Engineer: The target is a DUF3850 domain-containing protein from Micromonosporaceae.

Target sequence: MRNDPLVKVGDTVSLNTGDYCYGLGRLVLRVTRVDDGAQHPGIEWVHLVGVEVVGGEDQRFRSIVVRADALRRPGAVTRPARRRP

Starting binder: SRVEKMLRDFAEFLEMVKEAKNLKELREAKKRIKKKLEELHEEFIRLIAELPEMSKEEKEDFVLLYILFWEKARELEAALKEKEARLEREAQ

Predicted structure:
């Protein structure tokens, strides 16, 4: 498969119940570090560190484990906007 | 085992959902469940930090635990949605 990253530092991820480990409800995270962790047979996941955002305000750092399929869902990953080319 | 503990935790969460009698109680239950889930998630992150020291058998057990989280989370969300819909009908 291609080596394109599902998420990069600076991205914002929007997640819901079942998208991240022990996750209940919406979580918005601005990613500050992507840890590959360890790949294991039968599991595709991404370990993210970032700042939880609530109501547009940064709250606190969180480490979360996210299903790769959740990051592939349309709208789950938002890249920071570049200045117009 | 960690799997057995996880299954007991989720059974407790489902019972909290069942016991809610109105939408206010359901919202309160959801907040409590969410806080407990955050604690469990941090424990899980500590386990990830230990992966390099785990035996192959321990890693396989960890993979099973990880897979079951996703299934149980979806089950819990379904229960919450169904309960919310029921309580909304009763409030009308």
């Amino acid at each position: 498969m291609r080596n394109d990253p599902l998420v990069k530092v600076g991205d914002t991820v929007s997640l819901n119940t079942g998208d991240y480990c022990y996750g209940l409800g919406r979580l918005v995270l601005r990613v500050t570090r992507v840890d590959d962790g360890a790949q294991h047979p039968g599991i595709e996941w991404v370990h993210l560190v970032g700042v939880e955002v609530v109501g547009g305000e940064d709250q606190r750092f969180r480490s979360i484990v996210v299903r790769a399929d959740a990051l592939r869902r349309p709208g789950a990953v938002t890249r920071p906007a570049r200045r117009r080319p | 085992s960690r799997v057995e503990k996880m299954l007991r935790d989720f059974a407790e969460f489902l019972e909290m959902v069942k016991e809610a009698k109105n939408l206010k109680e359901l919202r309160e239950a959801k907040k409590r469940i969410k806080k407990k889930l955050e604690e469990l998630h941090e424990e899980f992150i500590r386990l990830i930090a230990e992966l390099p020291e785990m035996s192959k058998e321990e890693k396989e057990d960890f993979v099973l635990l990880y897979i079951l989280f996703w299934e149980k989370a979806r089950e819990l969300e379904a229960a919450l949605k169904e309960k919310e819909a029921r309580l909304e009908r009763e409030a009308q």

Analyst: Every structure and outcome here is a computed prediction, not a laboratory measurement.

Engineer: Is the binder's R74E variant predicted to bind the target worse?

Analyst: No, about equally, so the parent sequence stays. R74, on binder helix 3, sits near the target's R67, another positive charge. Glutamate removes that pairing but only grazes target G18, and no benefit shows.

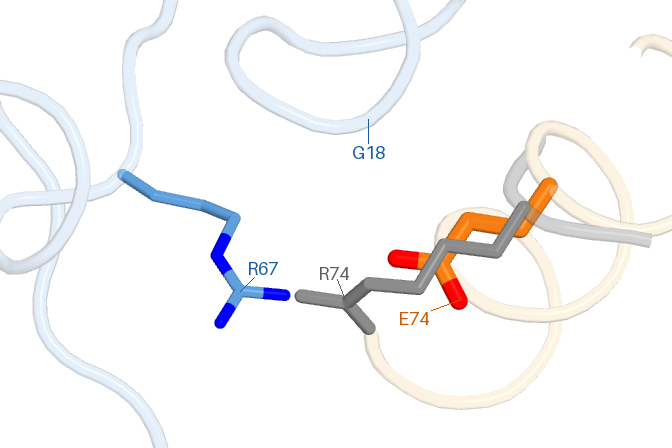
R74E near target G18 and R67, with the old side chain gray, the new one orange and target residues blue. Only one of the repeated predictions is pictured each time, with dashes for its possible hydrogen bonds; a bond that most other predictions lack is treated as absent in the text.

Engineer: If we make W70F, do we lose predicted affinity?

Analyst: No, we gain it, and W70F joins the parent sequence. On helix 3, tryptophan lies against the target's G18 to C21 loop, V66 and R67. Phenylalanine keeps all but V66, so the smaller ring may simply fit more comfortably.

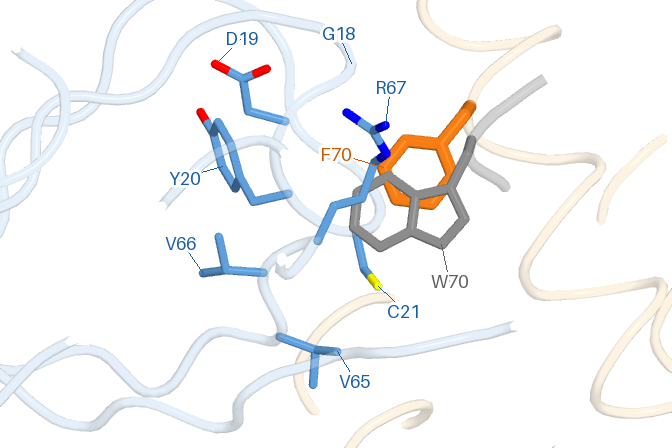
W70F beside target G18 to C21 and V65 to R67.

Engineer: E38D would impair predicted recognition of the target. True?

Analyst: True, so E38 stays. Both acids at this helix 2 position form salt bridges with target R60 and R62, and binder L51 even gains contact with target H40. The contacts don't explain the loss.

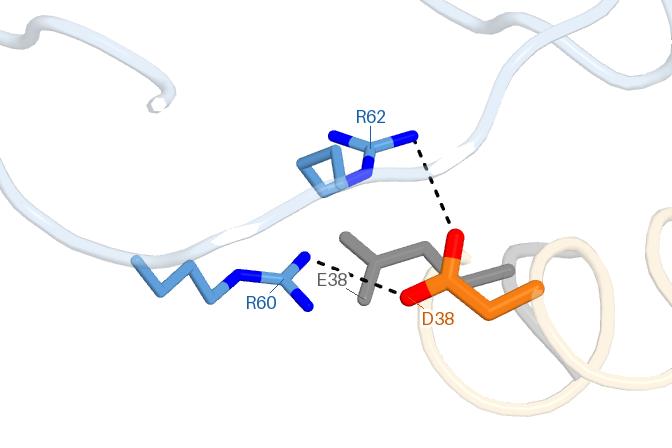
E38D with target R60 and R62.

Engineer: Is E77H predicted to be beneficial, detrimental or neutral?

Analyst: Detrimental, and it is dropped. E77 on helix 3 hydrogen-bonds to target T17 and rests against T17 and L24. The histidine variant cannot be placed reliably on the target, so its contacts are unknown.

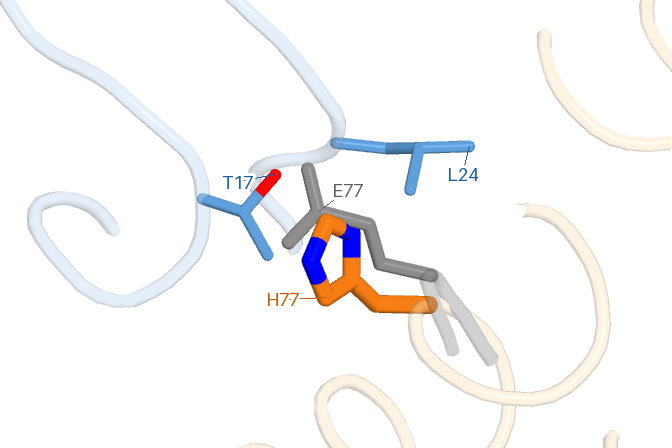
E77H overlaid on the parent sequence's pose, near target T17 and L24.

Engineer: Should we expect the H41N variant to bind worse?

Analyst: No, far better, and it becomes the parent sequence. Histidine on helix 2 hydrogen-bonds to the backbone of target C21 and V65 and touches C21, Y22 and I64. Asparagine keeps Y22 and bonds to the target's S63 backbone instead. A compact amide may suit that strand better, despite touching less.

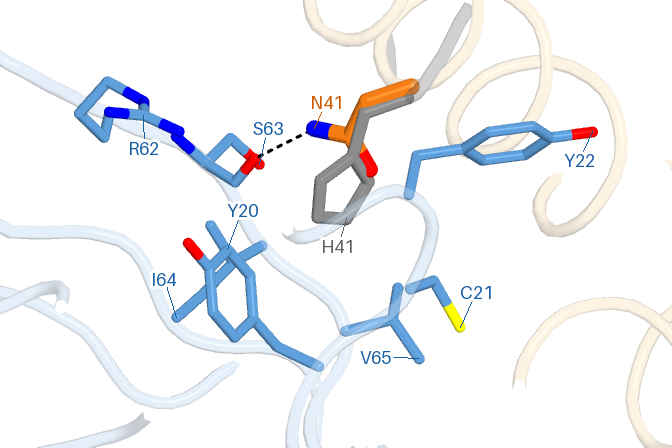
H41N between target Y20 to Y22 and R62 to V65.

Engineer: Does R74Q cost us modelled affinity?

Analyst: Yes, it falls, so R74 remains. Glutamine removes the like charge near target R67, but trades arginine's packing against target G18 for a light touch on T17 and G18. Glutamate was tolerated earlier with similarly little contact, so the cause is unclear.

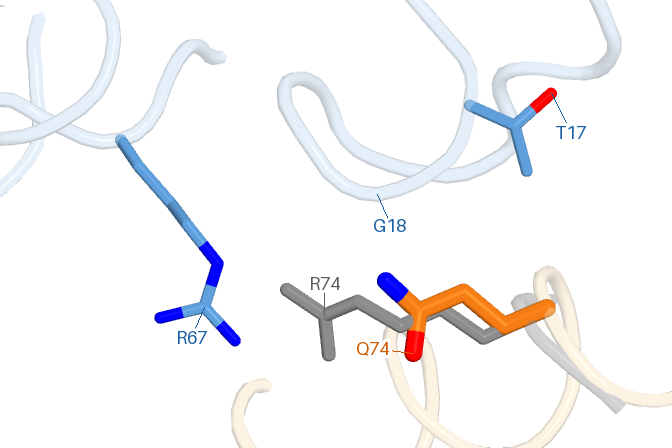
R74Q near target T17, G18 and R67.

Engineer: I45N would impair recognition in the prediction. True?

Analyst: True, and we keep I45. This helix 2 isoleucine leans on target H47, while asparagine hydrogen-bonds to target H47 and S63, including the S63 backbone. Those bonds may not repay the cost of stripping water from this short amide.

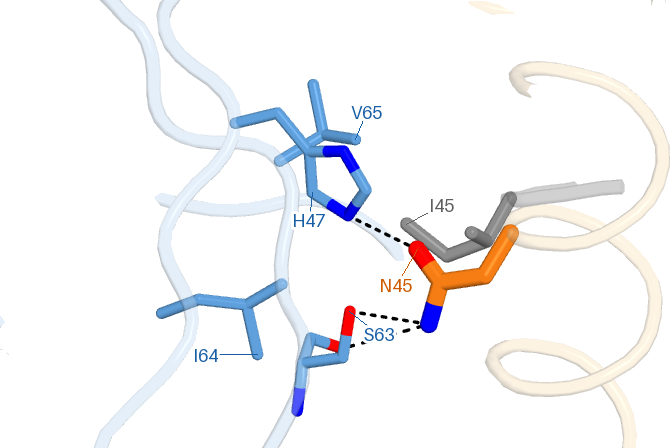
I45N with target H47 and S63 to V65.

Engineer: Which predicted label fits I48W+F69W: beneficial, detrimental or neutral?

Analyst: Detrimental, so neither is kept. On helix 2, W48 adds target G37 and W45 to its V65 contact, while binder L51 loses W45. On helix 3, W69 meets target C21 and Y22 as phenylalanine does. Crowding is plausible, but neither change can be blamed alone.

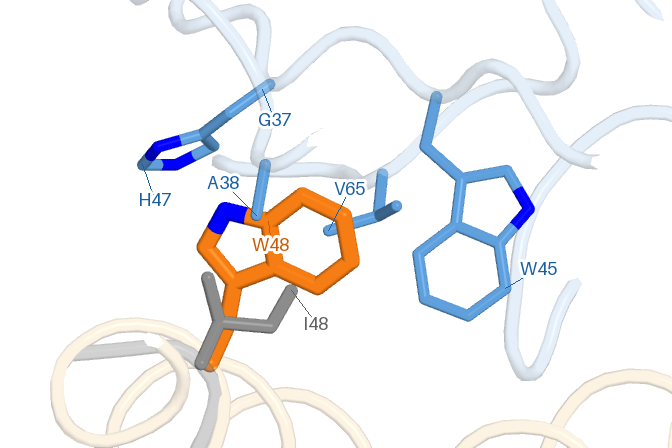
I48W among target G37, W45 and V65.

Engineer: Is the I67K+F69Q variant expected to bind worse?

Analyst: No, far better, and both enter the parent sequence. Position 67 on helix 3 only brushes target I43 either way. Q69 still lies against target C21 and Y22 and adds a hydrogen bond to the Y22 backbone. Target V65 also gains binder I45 and loses binder F44. The new bond is a plausible reason, but this round doesn't separate the changes.

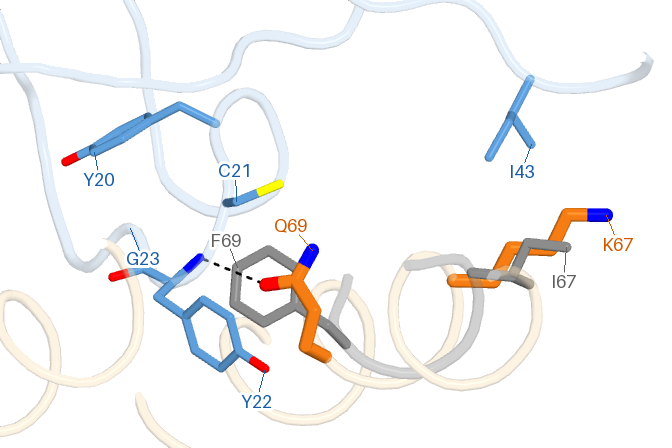
I67K+F69Q with target Y20 to G23 and I43.

Engineer: If we make L37A+E77D, does computed affinity drop?

Analyst: No, it holds, and the parent sequence stands. Alanine on helix 2 hardly reaches target Y22 and L24, which leucine covers. D77 keeps the hydrogen bond to target T17 but loses L24, as does binder L80. Some packing around target L24 seems dispensable.

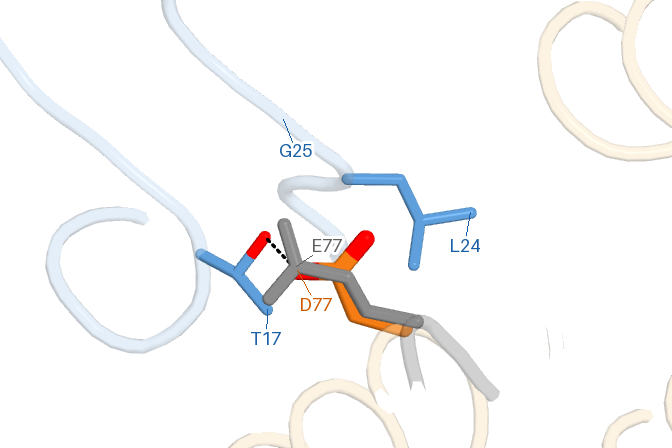
E77D near target T17, L24 and G25.

Engineer: I48L would impair modelled recognition. True?

Analyst: Not true; it stays steady, and I48 is retained. Both side chains sit against target W45 and V65, and binder F44 regains V65. Similar size and hydrophobicity probably make them interchangeable.

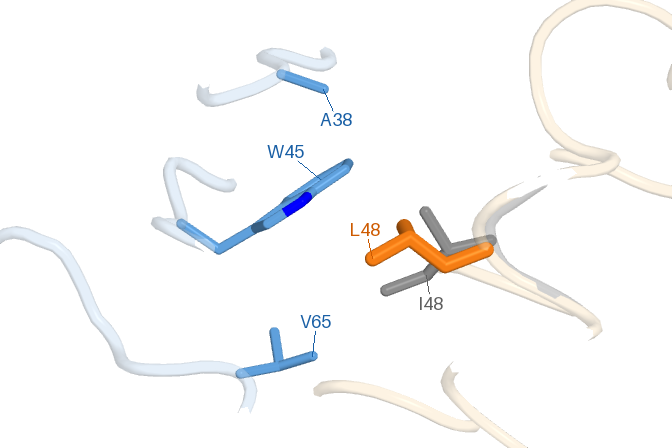
I48L with target A38, W45 and V65.

Engineer: Choose a predicted label for F44L: beneficial, detrimental or neutral.

Analyst: Neutral, so F44 stays. Leucine on helix 2 contacts target C21 and Y22 just as phenylalanine does, suggesting that the ring is optional.

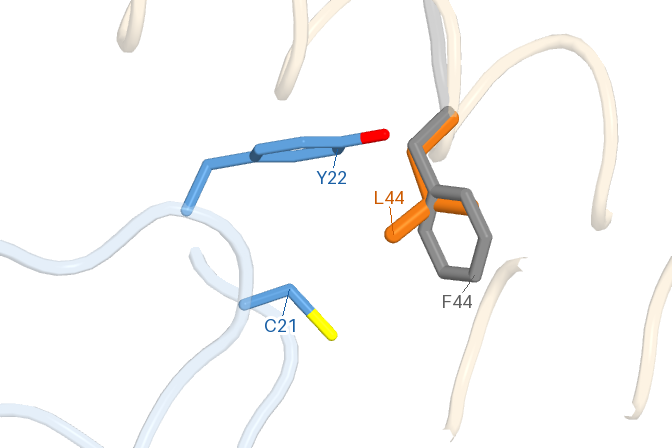
F44L beside target C21 and Y22.

Engineer: Is the N41D+R74E variant predicted to bind worse?

Analyst: No, about equally, and neither is adopted. D41 loses the bond to the target's S63 backbone and only skims that area. E74 still touches target G18, shedding both arginine's bond to that backbone and the like charge near target R67. Binder F44 picks up target V65. The effects may offset each other, or the S63 bond may matter less than it seemed.

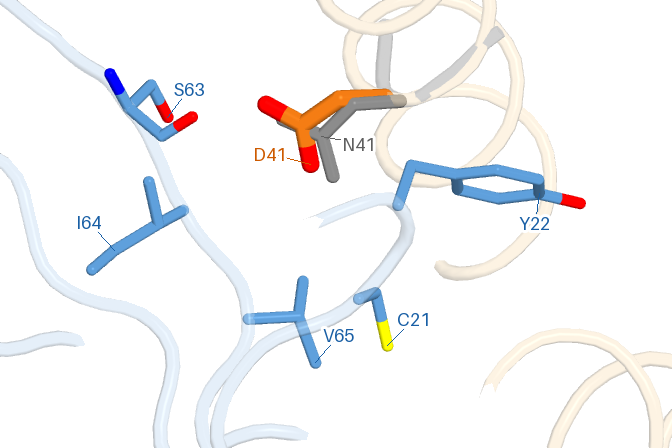
N41D near target C21, Y22 and S63 to V65.

Engineer: With I45Q, do we lose predicted affinity?

Analyst: No, it is kept, though I45 stays. Glutamine preserves isoleucine's current contacts with target S63 and V65 and adds hydrogen bonds to H47 and S63. Its longer chain may supply packing that asparagine lacks, although the parent sequence differs between those rounds.

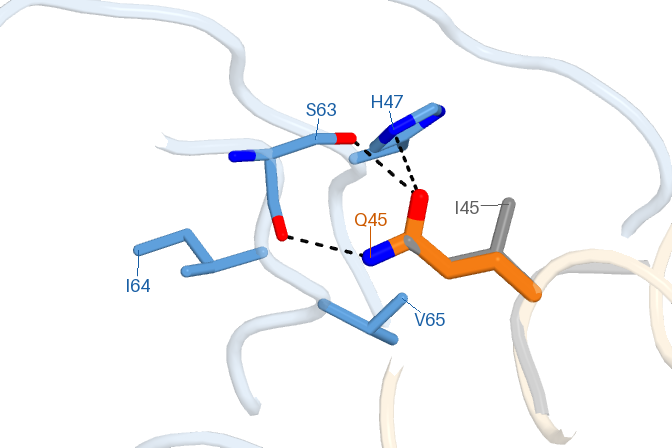
I45Q with target H47 and S63 to V65.

Engineer: E77T is expected to impair recognition. True?

Analyst: Not true; predicted recognition holds, and the parent sequence is unchanged. Threonine gives up target L24 but still hydrogen-bonds to T17, while binder R74 stops packing against target G18. A small polar residue appears sufficient.

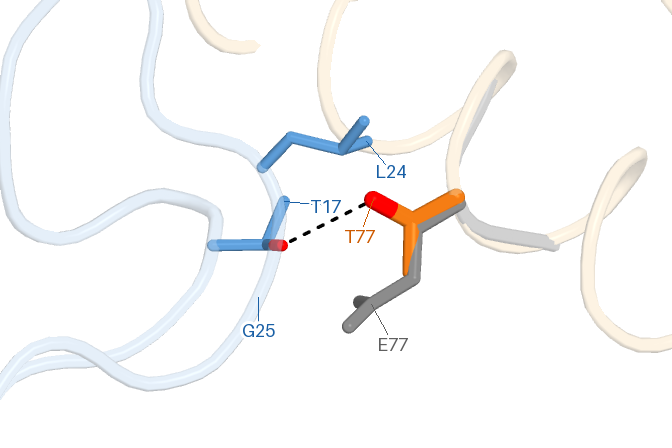
E77T near target T17, L24 and G25.

Engineer: Does the prediction call R74W beneficial, detrimental or neutral?

Analyst: Neutral, so we stay with R74. Tryptophan lies against target T17 and G18, moves the backbone hydrogen bond from G18 to T17, and removes the charge near target R67. It looks like an even trade.

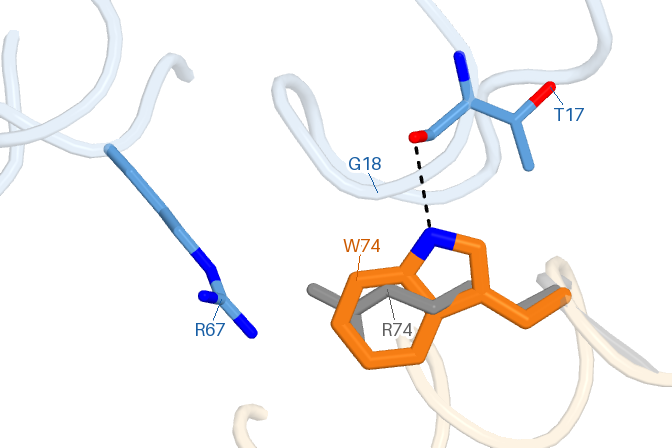
R74W with target T17, G18 and R67.

Engineer: Should we expect F62D+F70M to bind worse?

Analyst: Yes, worse, and both are dropped. F62 on helix 3 covers target I43 and W45, whereas aspartate scarcely reaches target H40. M70 keeps phenylalanine's partners and adds target D19. Binder I48 loses target V65 and binder L51 loses target W45, though binder F44 gains both. Lost hydrophobic cover at 62 may be responsible, but the changes aren't separated.

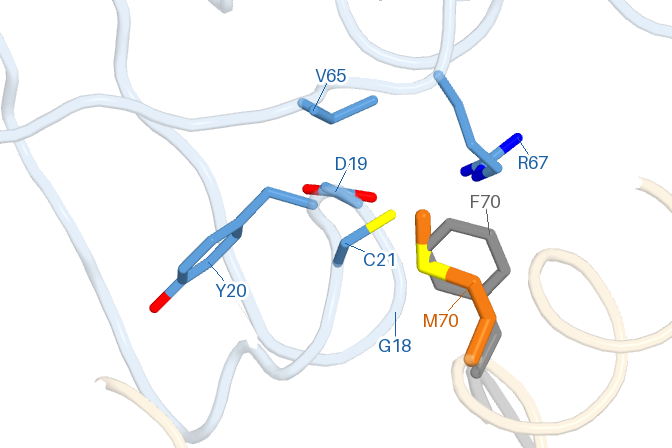
F70M beside target G18 to C21, V65 and R67.

Engineer: If we make E77N, does modelled affinity fall?

Analyst: No, it holds, and E77 remains. Asparagine touches target T17 and L24 without glutamate's hydrogen bond to T17, so that bond seems inessential.

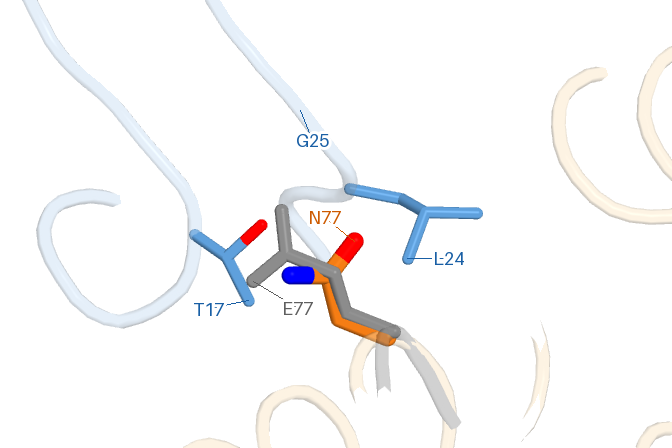
E77N near target T17, L24 and G25.

Engineer: P52N would impair predicted recognition. True?

Analyst: Not true; it stays level, and P52 is kept. Either residue at this helix 2 position only grazes target A38, so there is probably little to gain or lose.

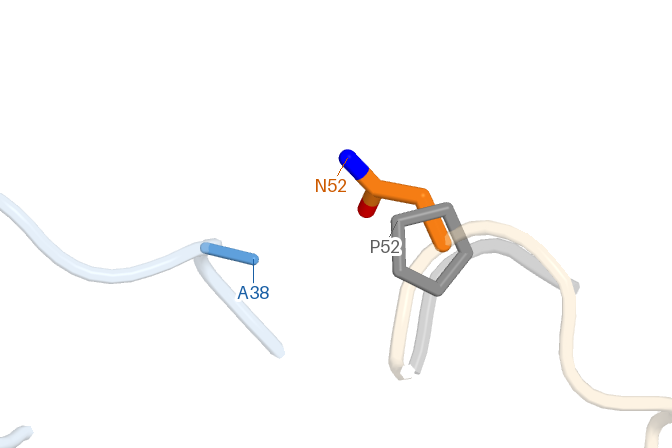
P52N beside target A38.

Engineer: Which design comes out best overall?

Analyst: The one carrying H41N+I67K+F69Q+W70F. It is predicted to bind far better than the start, with a confidently modelled interface.

Its sequence: SRVEKMLRDFAEFLEMVKEAKNLKELREAKKRIKKKLEELNEEFIRLIAELPEMSKEEKEDFVLLYKLQFEKARELEAALKEKEARLEREAQ

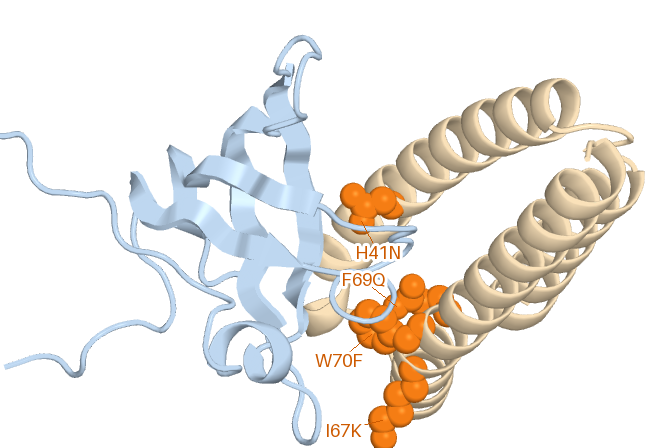
The final complex, with the target pale blue, the binder pale orange and side chains that differ from the start as orange spheres.

Engineer: What does this target want from a binder?

Analyst: The predictions favor compact amides within a hydrophobic face, able to reach the target's backbone. Binder N41 meets target Y22 and S63 and gives the largest gain from a single change. Binder Q69 bonds to the target's Y22 backbone, though its gain comes together with K67. Against the target's G18 to C21 loop, phenylalanine is favored over tryptophan at binder position 70.

Around these, binder F44 covers target C21 and Y22, binder I45 and I48 cover target V65, and binder I48, L51 and F62 gather on target W45. Leucine serves equally at 44 or 48, as does glutamine at 45. Binder position 38 prefers glutamate to aspartate opposite target R60, while 77 accepts several small polar residues.

The predictions argue against binder histidine at 77, asparagine at 45, glutamine at 74, and the pairs I48W+F69W and F62D+F70M. Extra contacts, extra hydrogen bonds or removal of the like charge near target R67 are not enough on their own to improve predicted binding.